Scientist: The target is a DUF3795 domain-containing protein from Chloroflexota, possibly a single domain of it: MSKGQQWGGFDLMDKLEEVTHCGMYCSLCAGRRRIPEQAYQLRETLRQEGYDRGYYDIPGLETVFNAFGEGLNLLANQPCPGCCAGGGNPGFAIRACALERRVYACPLCAEYPCARLAILKNYPLRAADGQRIHVIGINQWADEQEERAKCGFTYADIFWPEET

The starting minibinder is: NSMTLEEFEEKLRELAEKAEKLGQESLAEAAREAIRSISDDEYGQKQRRIFAENFGMDEADFKMYLQEIINSLNWDLKQAEKKAQ

The two are predicted to dock like this:
């Protein structure tokens, strides 16, 4: 049995498993925490009211609704296992680069910052997270993200334009 | 976004002060770091050079980077206010 608390590394290793190789925090990802619950609740509501049964009379609608129901089942039952467990997009260039160089996360690379970061031009939040990891270190950054996760934050909360 | 960098700095200073009053030192430091990226000193100039040369960001892209930080801080501070109530 691991004695991580006695060795001082157990909590660090658990938090590091939440840090993706491209510098995000899995507990803040909606695919892991928010979407599965929302899909489950929607699916159950549809089942309770009978919308999942093919009582629609419009031709073709049963096929579309059945495919939608299969998608809901997938989302509800298979939350993202996390980047370190093979979830997410393995073809994302920043993630692939970190793995090839055997660096835990891109902002920890000795060559950071480098021209490969241009891919993040359209992902300003991810660029901001990478810069902060580089400045304060991965451990303190992970602690900050875990506190946000406890408050219910996900990245979806700031990817949508806020109404004024 | 038509805000100037000076207007972004003023907003970030307001958020840093709000974070300090709520005892949210991590949020205050995040705001201060964003302010340093705007500053005229050597650190700020280096940061903006990194964003331009390594991230390929023009001025509008850098402003979007600042806006995303502000949006995140606003969200976090709303939660801190609710807990303080």
């Amino acid at each position: 049995m691991s004695k991580g608390q006695q060795w001082g590394g157990f909590d660090l290793m658990d938090k590091l498993e939440e840090v993706t190789h491209c510098g995000m925090y899995c507990s803040l990802c909606a695919g892991r925490r928010r979407i599965p619950e929302q899909a489950y609740q929607l699916r159950e509501t549809l089942r309770q009211e009978g919308y999942d049964r093919g009582y629609y009379d419009i031709p073709g609608l049963e096929t579309v609704f059945n495919a939608f129901g299969e998608g809901l089942n997938l989302l509800a039952n298979q939350p993202c296992p996390g980047c370190c467990a093979g979830g997410g997009n393995p073809g994302f260039a920043i993630r692939a680069c970190a793995l090839e160089r055997r660096v835990y996360a891109c902002p920890l690379c000795a060559e950071y910052p480098c021209a490969r970061l241009a891919i993040l031009k359209n992902y300003p939040l991810r660029a901001a997270d990478g810069q902060r990891i580089h400045v304060i270190g991965i451990n303190q950054w992970a602690d900050e993200q875990e506190e946000r996760a406890k408050c219910g934050f996900t990245y979806a909360d700031i990817f949508w334009p806020e109404e004024t | 976004n038509s805000m100037t960098l000076e207007e972004f700095e003023e907003k970030l200073r307001e958020l840093a002060e709000k974070a300090e009053k709520l005892g949210q030192e991590s949020l205050a430091e995040a705001a201060r770091e964003a302010i340093r990226s705007i500053s005229d000193d050597e650190y700020g100039q280096k940061q903006r050079r990194i964003f331009a040369e390594n991230f390929g960001m023009d001025e509008a892209d850098f402003k979007m980077y600042l806006q995303e930080i502000i949006n995140s801080l606003n969200w976090d501070l709303k939660q801190a206010e609710k807990k303080a109530q």

Colleague: All structures and binding effects here are model predictions, and experiments might show something different.

Scientist: What happens with Phe55Leu+Asp76Glu in the binder?

Colleague: It is inferior by the score, with no reliable placement on the target. Phe55 rests against the target's Leu117, Leu120 and Ala127, and Asp76 forms a salt bridge with its Arg148. Leucine may underfill that greasy patch, or the longer glutamate may misplace the charge.

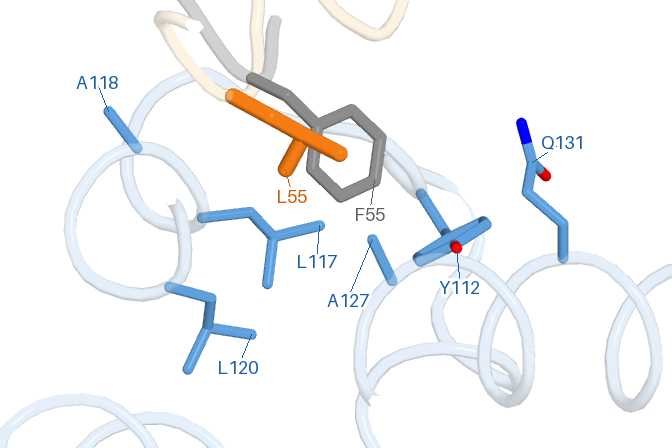
Phe55Leu near target Leu117, Leu120 and Ala127, with the old side chain gray, the new orange and target residues blue. Here and below, any dashes link polar atoms that lie close in one sampled model; the text counts only contacts that most of the models share.

Scientist: And Asn71Trp?

Colleague: The modelled interface deteriorates, and the binding mode becomes uncertain. Asn71, on the binder's fourth helix, lies against target Ile158. A bulky indole may not fit there.

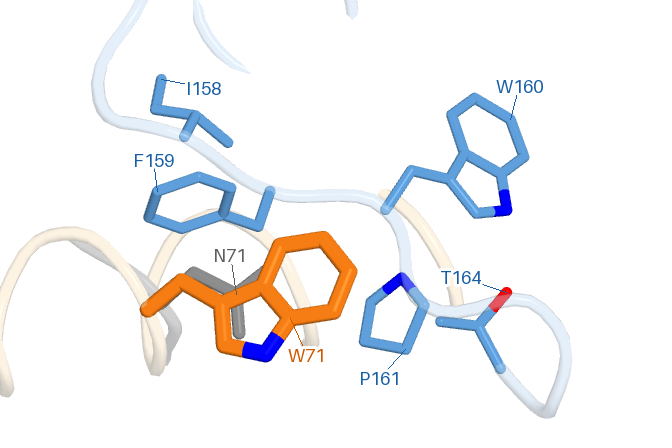
Asn71Trp near target Ile158 and Pro161.

Scientist: What about Tyr65Pro+Asp76Trp?

Colleague: Inferior by the score, with no dependable pose. The template, our best design so far, has Tyr65 against target Ala128. Proline could distort the fourth helix, while tryptophan cannot form the salt bridge to target Arg148. Either could be responsible.

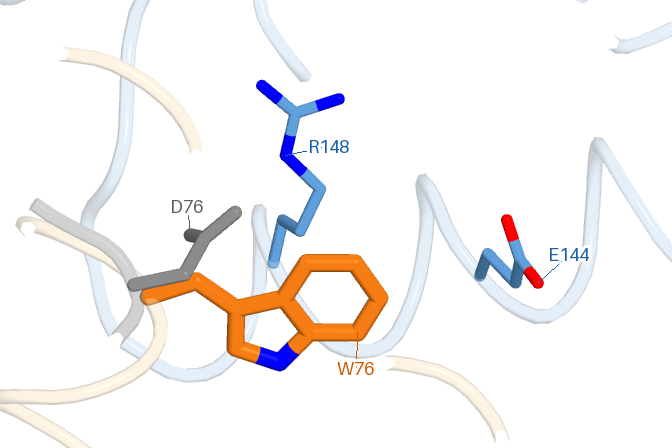
Asp76Trp near target Glu144 and Arg148.

Scientist: How does Ala30Val+Asp76Phe fare?

Colleague: The modelled interface deteriorates, leaving the docking unclear. Ala30 only grazes target Arg132, and branched valine is less suited to a helix. Phenylalanine removes the charge facing target Arg148.

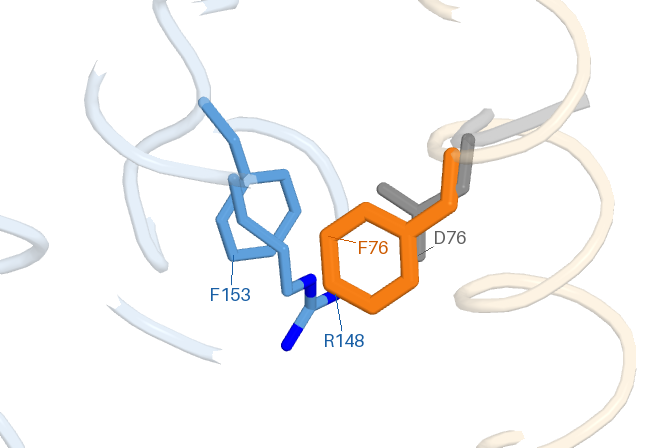
Asp76Phe, overlaid on the template's pose, near target Arg148 and Phe153.

Scientist: And Asp61Gly+Asp76Ala?

Colleague: That is inferior by the score and cannot be placed reliably. Glycine drops the side chain touching target Lys121 and may loosen the helix, while alanine gives up the bridge to target Arg148. Asp76 looks valuable, but none of these steps changes it alone.

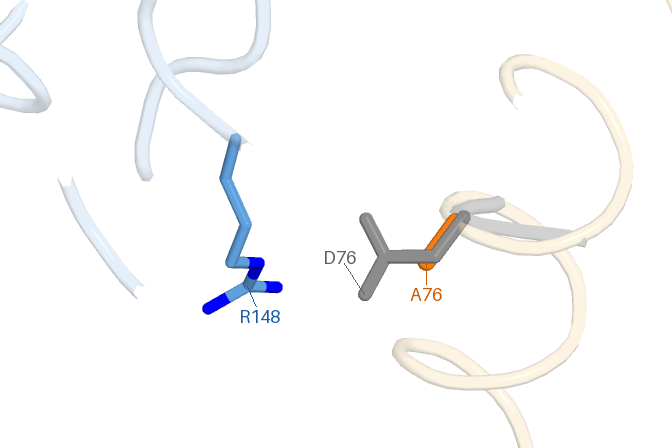
Asp76Ala, overlaid on the template's pose, near target Arg148.

Scientist: What does Met57Leu do?

Colleague: The modelled interface deteriorates, and the pose is unsettled. Met57 sits in a binder loop against target Lys121. Its flexible, unbranched chain may follow the lysine's hydrocarbon stem better than leucine can.

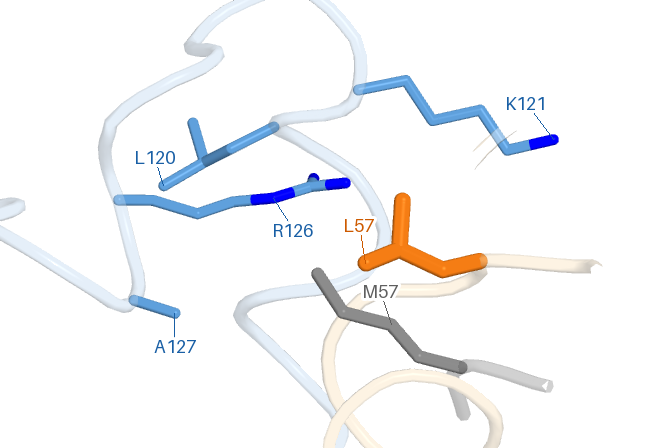
Met57Leu near target Leu120 and Lys121.

Scientist: How about Leu12Phe+Phe51Met?

Colleague: It is far superior by the score and becomes the template. Binder position 12 makes no lasting target contact with either residue. On the third helix, Phe51 leans on target Gln131, whereas Met51 only brushes Gln131 and Ala127. The binder's Tyr65 now reaches Ala127 too. Methionine may let its neighbours settle, though this step cannot separate the mutations.

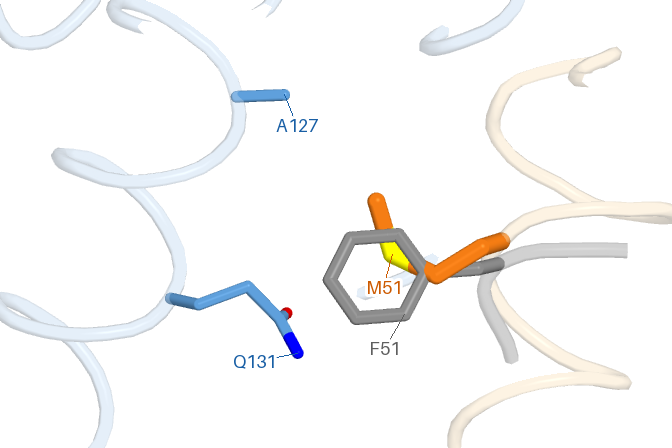
Phe51Met near target Ala127 and Gln131.

Scientist: What comes of Ser26Val+Gln67Glu?

Colleague: The modelled interface deteriorates sharply, with no trustworthy pose. Ser26 hydrogen-bonds to target Arg132 and Glu144, which valine's side chain cannot do. Glu67 adds a charge where glutamine meets target Pro161. Both are plausible costs.

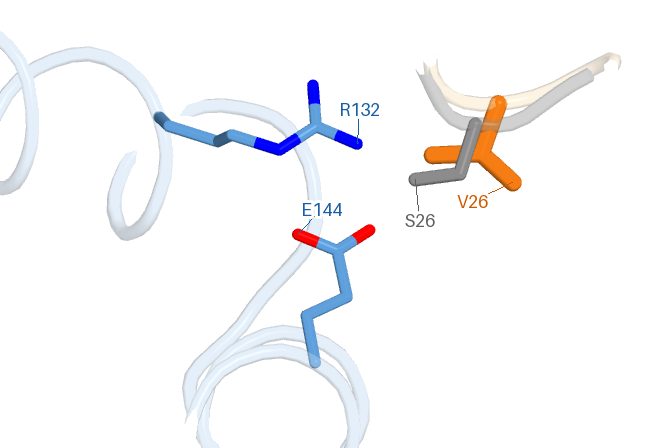
Ser26Val, overlaid on the template's pose, near target Arg132 and Glu144.

Scientist: And Phe55Arg?

Colleague: Far inferior by the score, and the placement is doubtful. Arginine replaces the ring covering target Leu117, Leu120 and Ala127 with a charge, which that nonpolar surface probably accommodates poorly.

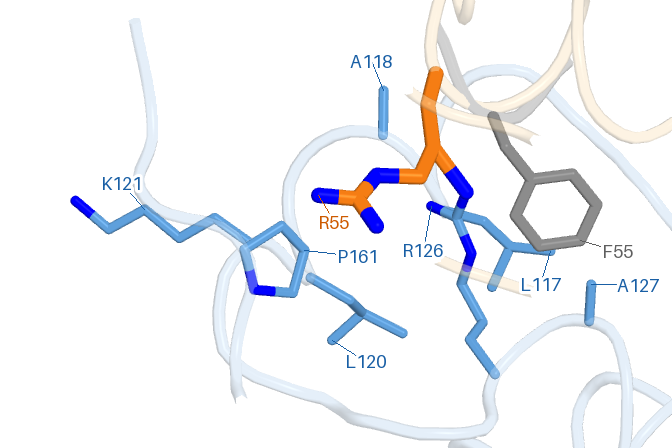
Phe55Arg near target Leu117, Leu120 and Ala127.

Scientist: What about Ala30Gln?

Colleague: The modelled interface improves, so this is the new template. Glutamine extends from the second helix to lie along target Arg132, which alanine scarcely reaches. The binder's Glu29 gains a salt bridge to that arginine, Phe55 contacts target Gln131, and Tyr65 hydrogen-bonds to it. A longer polar side chain seems to steady this edge of the interface.

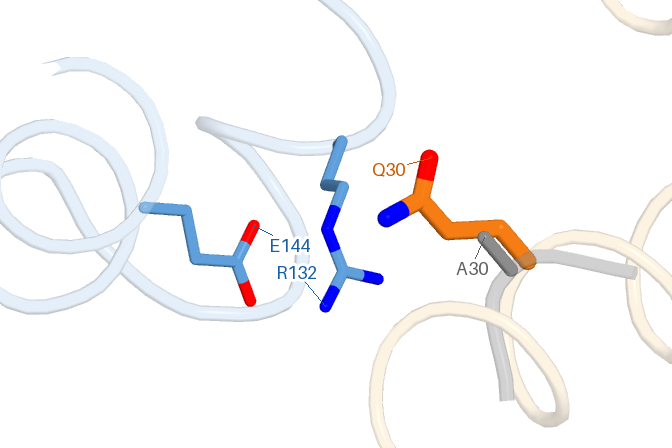
Ala30Gln near target Arg132 and Glu144.

Scientist: How does Phe55Ala do?

Colleague: It is far inferior by the score, without a well-defined pose. A methyl group cannot span target Leu117, Leu120, Ala127 and Gln131 as the ring does. Being nonpolar is apparently not enough here, and size matters too.

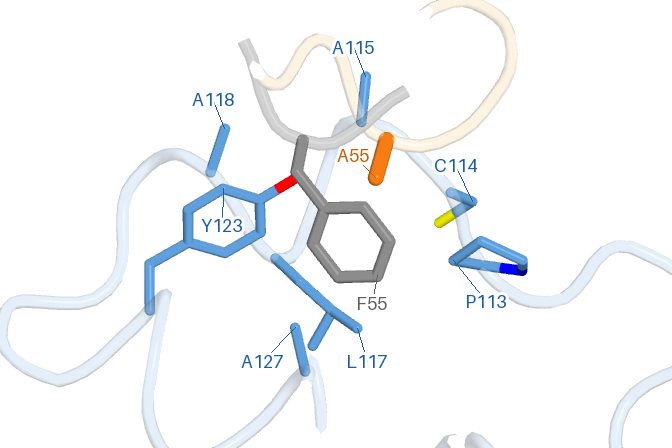
Phe55Ala near target Leu117 and Ala127.

Scientist: And the reversion Met51Phe?

Colleague: The modelled interface deteriorates greatly. Both residues touch the target only lightly, but with phenylalanine the binder loses Phe55's contact with target Gln131, Tyr65's hydrogen bond to it, and Glu68's hydrogen bond to the backbone of target Leu125. Since Phe12 stays, this isolates the value of Met51, which probably leaves its neighbours room that a rigid ring denies them.

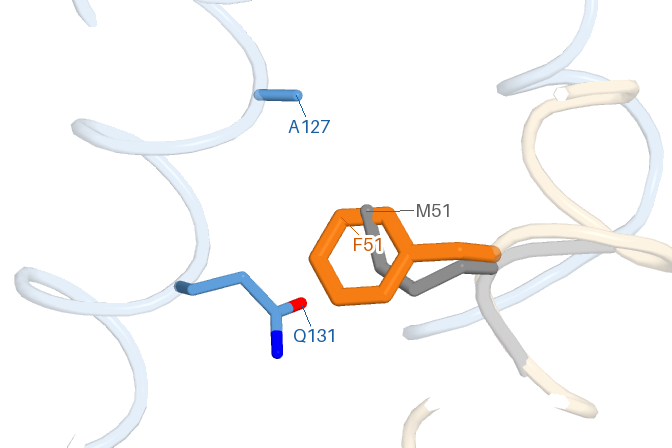
Met51Phe near target Ala127 and Gln131.

Scientist: What happens with Glu29Gly+Met57Leu?

Colleague: The pair is far inferior by the score, and its docking is uncertain. Glycine removes the salt bridge to target Arg132 and may weaken the second helix. Leucine beside target Lys121 was already unfavorable alone, so Glu29's share is unclear.

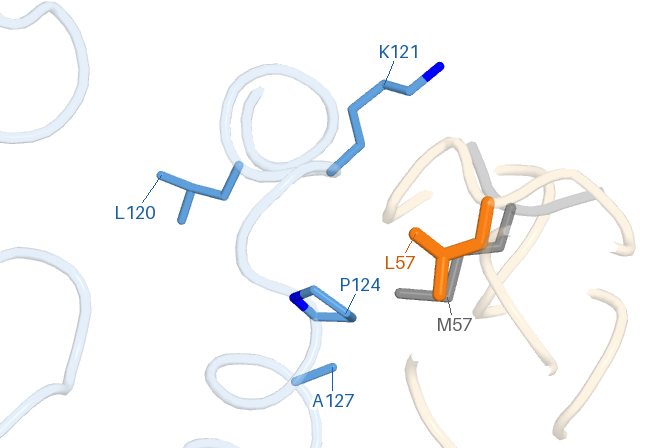
Met57Leu near target Leu120, Lys121 and Pro124.

Scientist: And Gln30Phe+Lys78Asn?

Colleague: The modelled interface deteriorates. Phe30 still lies against target Arg132, but Glu29's salt bridge disappears, as do the hydrogen bonds from the binder's Gln47 and Tyr65 to target Gln131. Asn78 loses lysine's faint contact with target Glu163, while binder Met64 gains one with target Pro161. The ring may disturb the polar network, though either mutation could contribute.

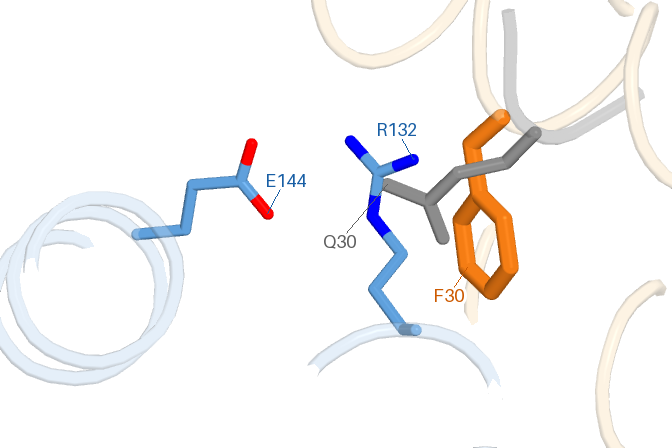
Gln30Phe near target Arg132 and Glu144.

Scientist: What about Glu68Val+Ser72Tyr?

Colleague: It is superior by the score and becomes the template. Ser72 offers a hydrogen bond to target Arg148, whereas Tyr72 hydrogen-bonds to target Asp129 and nestles against Asp129, Arg148, Phe153 and Ile158. Val68 gives up glutamate's backbone hydrogen bond but sits against target Pro124 and Leu125. The binder's Asp61 gains a salt bridge to target Lys121, while Ser26 and Tyr65 lose hydrogen bonds to target Glu144 and Gln131, respectively. Fuller packing seems to outweigh the losses, with the credit belonging to the pair.

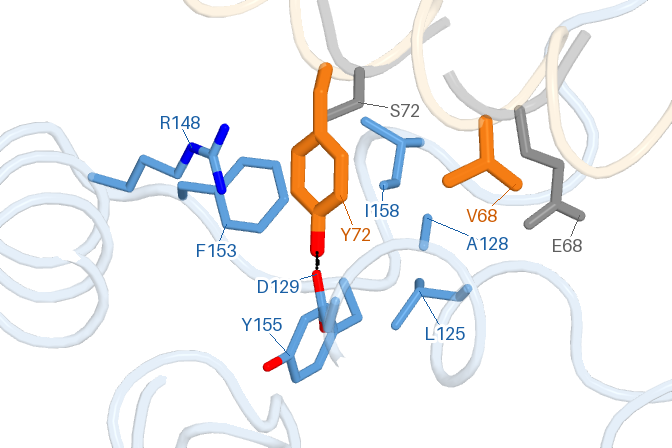
Ser72Tyr and Glu68Val near target Leu125, Asp129, Arg148, Phe153 and Ile158.

Scientist: And Phe55Met+Tyr72Trp?

Colleague: The modelled interface deteriorates severely. Met55 keeps target Leu117 and Gln131 and adds Pro113, but lets go of Leu120 and Ala127. Trp72 spreads to target Leu125, Ala128 and Tyr155, yet lacks the hydrogen bond to Asp129. The binder's Asn54 gains a backbone hydrogen bond to target Pro113, while Asp61 loses its salt bridge. Broader contact evidently does not guarantee a better fit, though neither mutation is isolated.

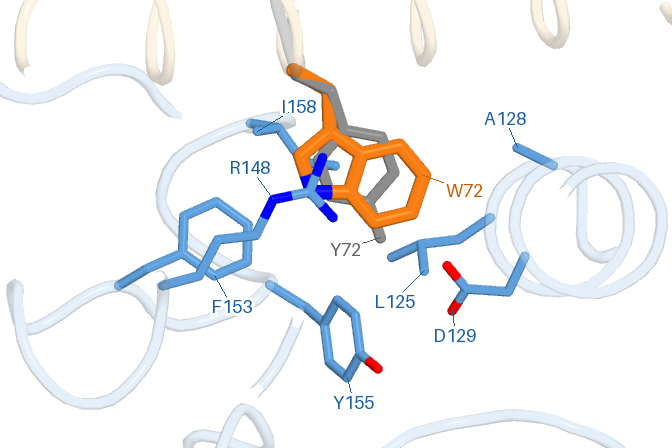
Tyr72Trp near target Leu125, Asp129, Arg148 and Tyr155.

Scientist: Which design is best overall?

Colleague: The one carrying Leu12Phe+Ala30Gln+Phe51Met+Glu68Val+Ser72Tyr, which is far superior to the start by the score and has a confidently predicted interface: NSMTLEEFEEKFRELAEKAEKLGQESLAEQAREAIRSISDDEYGQKQRRIMAENFGMDEADFKMYLQVIINYLNWDLKQAEKKAQ

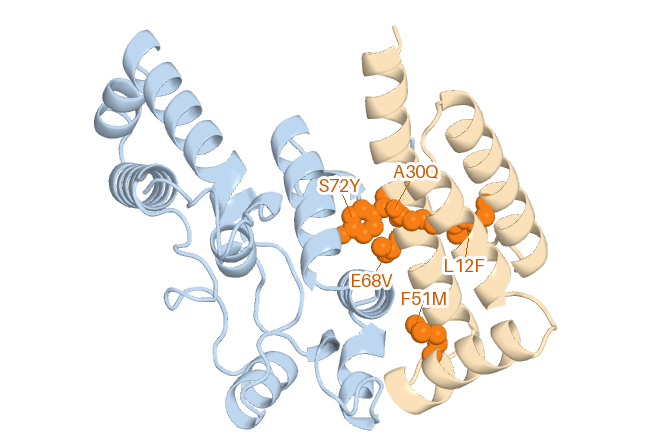
The final complex, with the target pale blue, the binder pale orange and side chains that differ from the start as orange spheres.

Scientist: So what does this target want from a binder?

Colleague: The predictions favor phenylalanine at binder position 55 over the target's Leu117, Leu120 and Ala127, flexible methionines at 51 and 57, and glutamine at 30 along target Arg132. On the fourth helix, they favor valine at 68 against target Pro124 and Leu125, together with tyrosine at 72, whose ring packs while its hydroxyl can reach target Asp129.

Around these, the binder's Ile50 and Asn54 meet target Pro113, Tyr65 covers Ala127 and Ala128, and Trp75 meets Cys151 and Phe153. Aspartates at 61 and 76 pair with target Lys121 and Arg148, though neither was changed alone.

The predictions argue against a small or charged residue at 55, phenylalanine at 51, leucine at 57 and tryptophan at 71. More tentatively, they discourage proline or glycine in the contacting helices and the removal of polar partners for the target's arginines.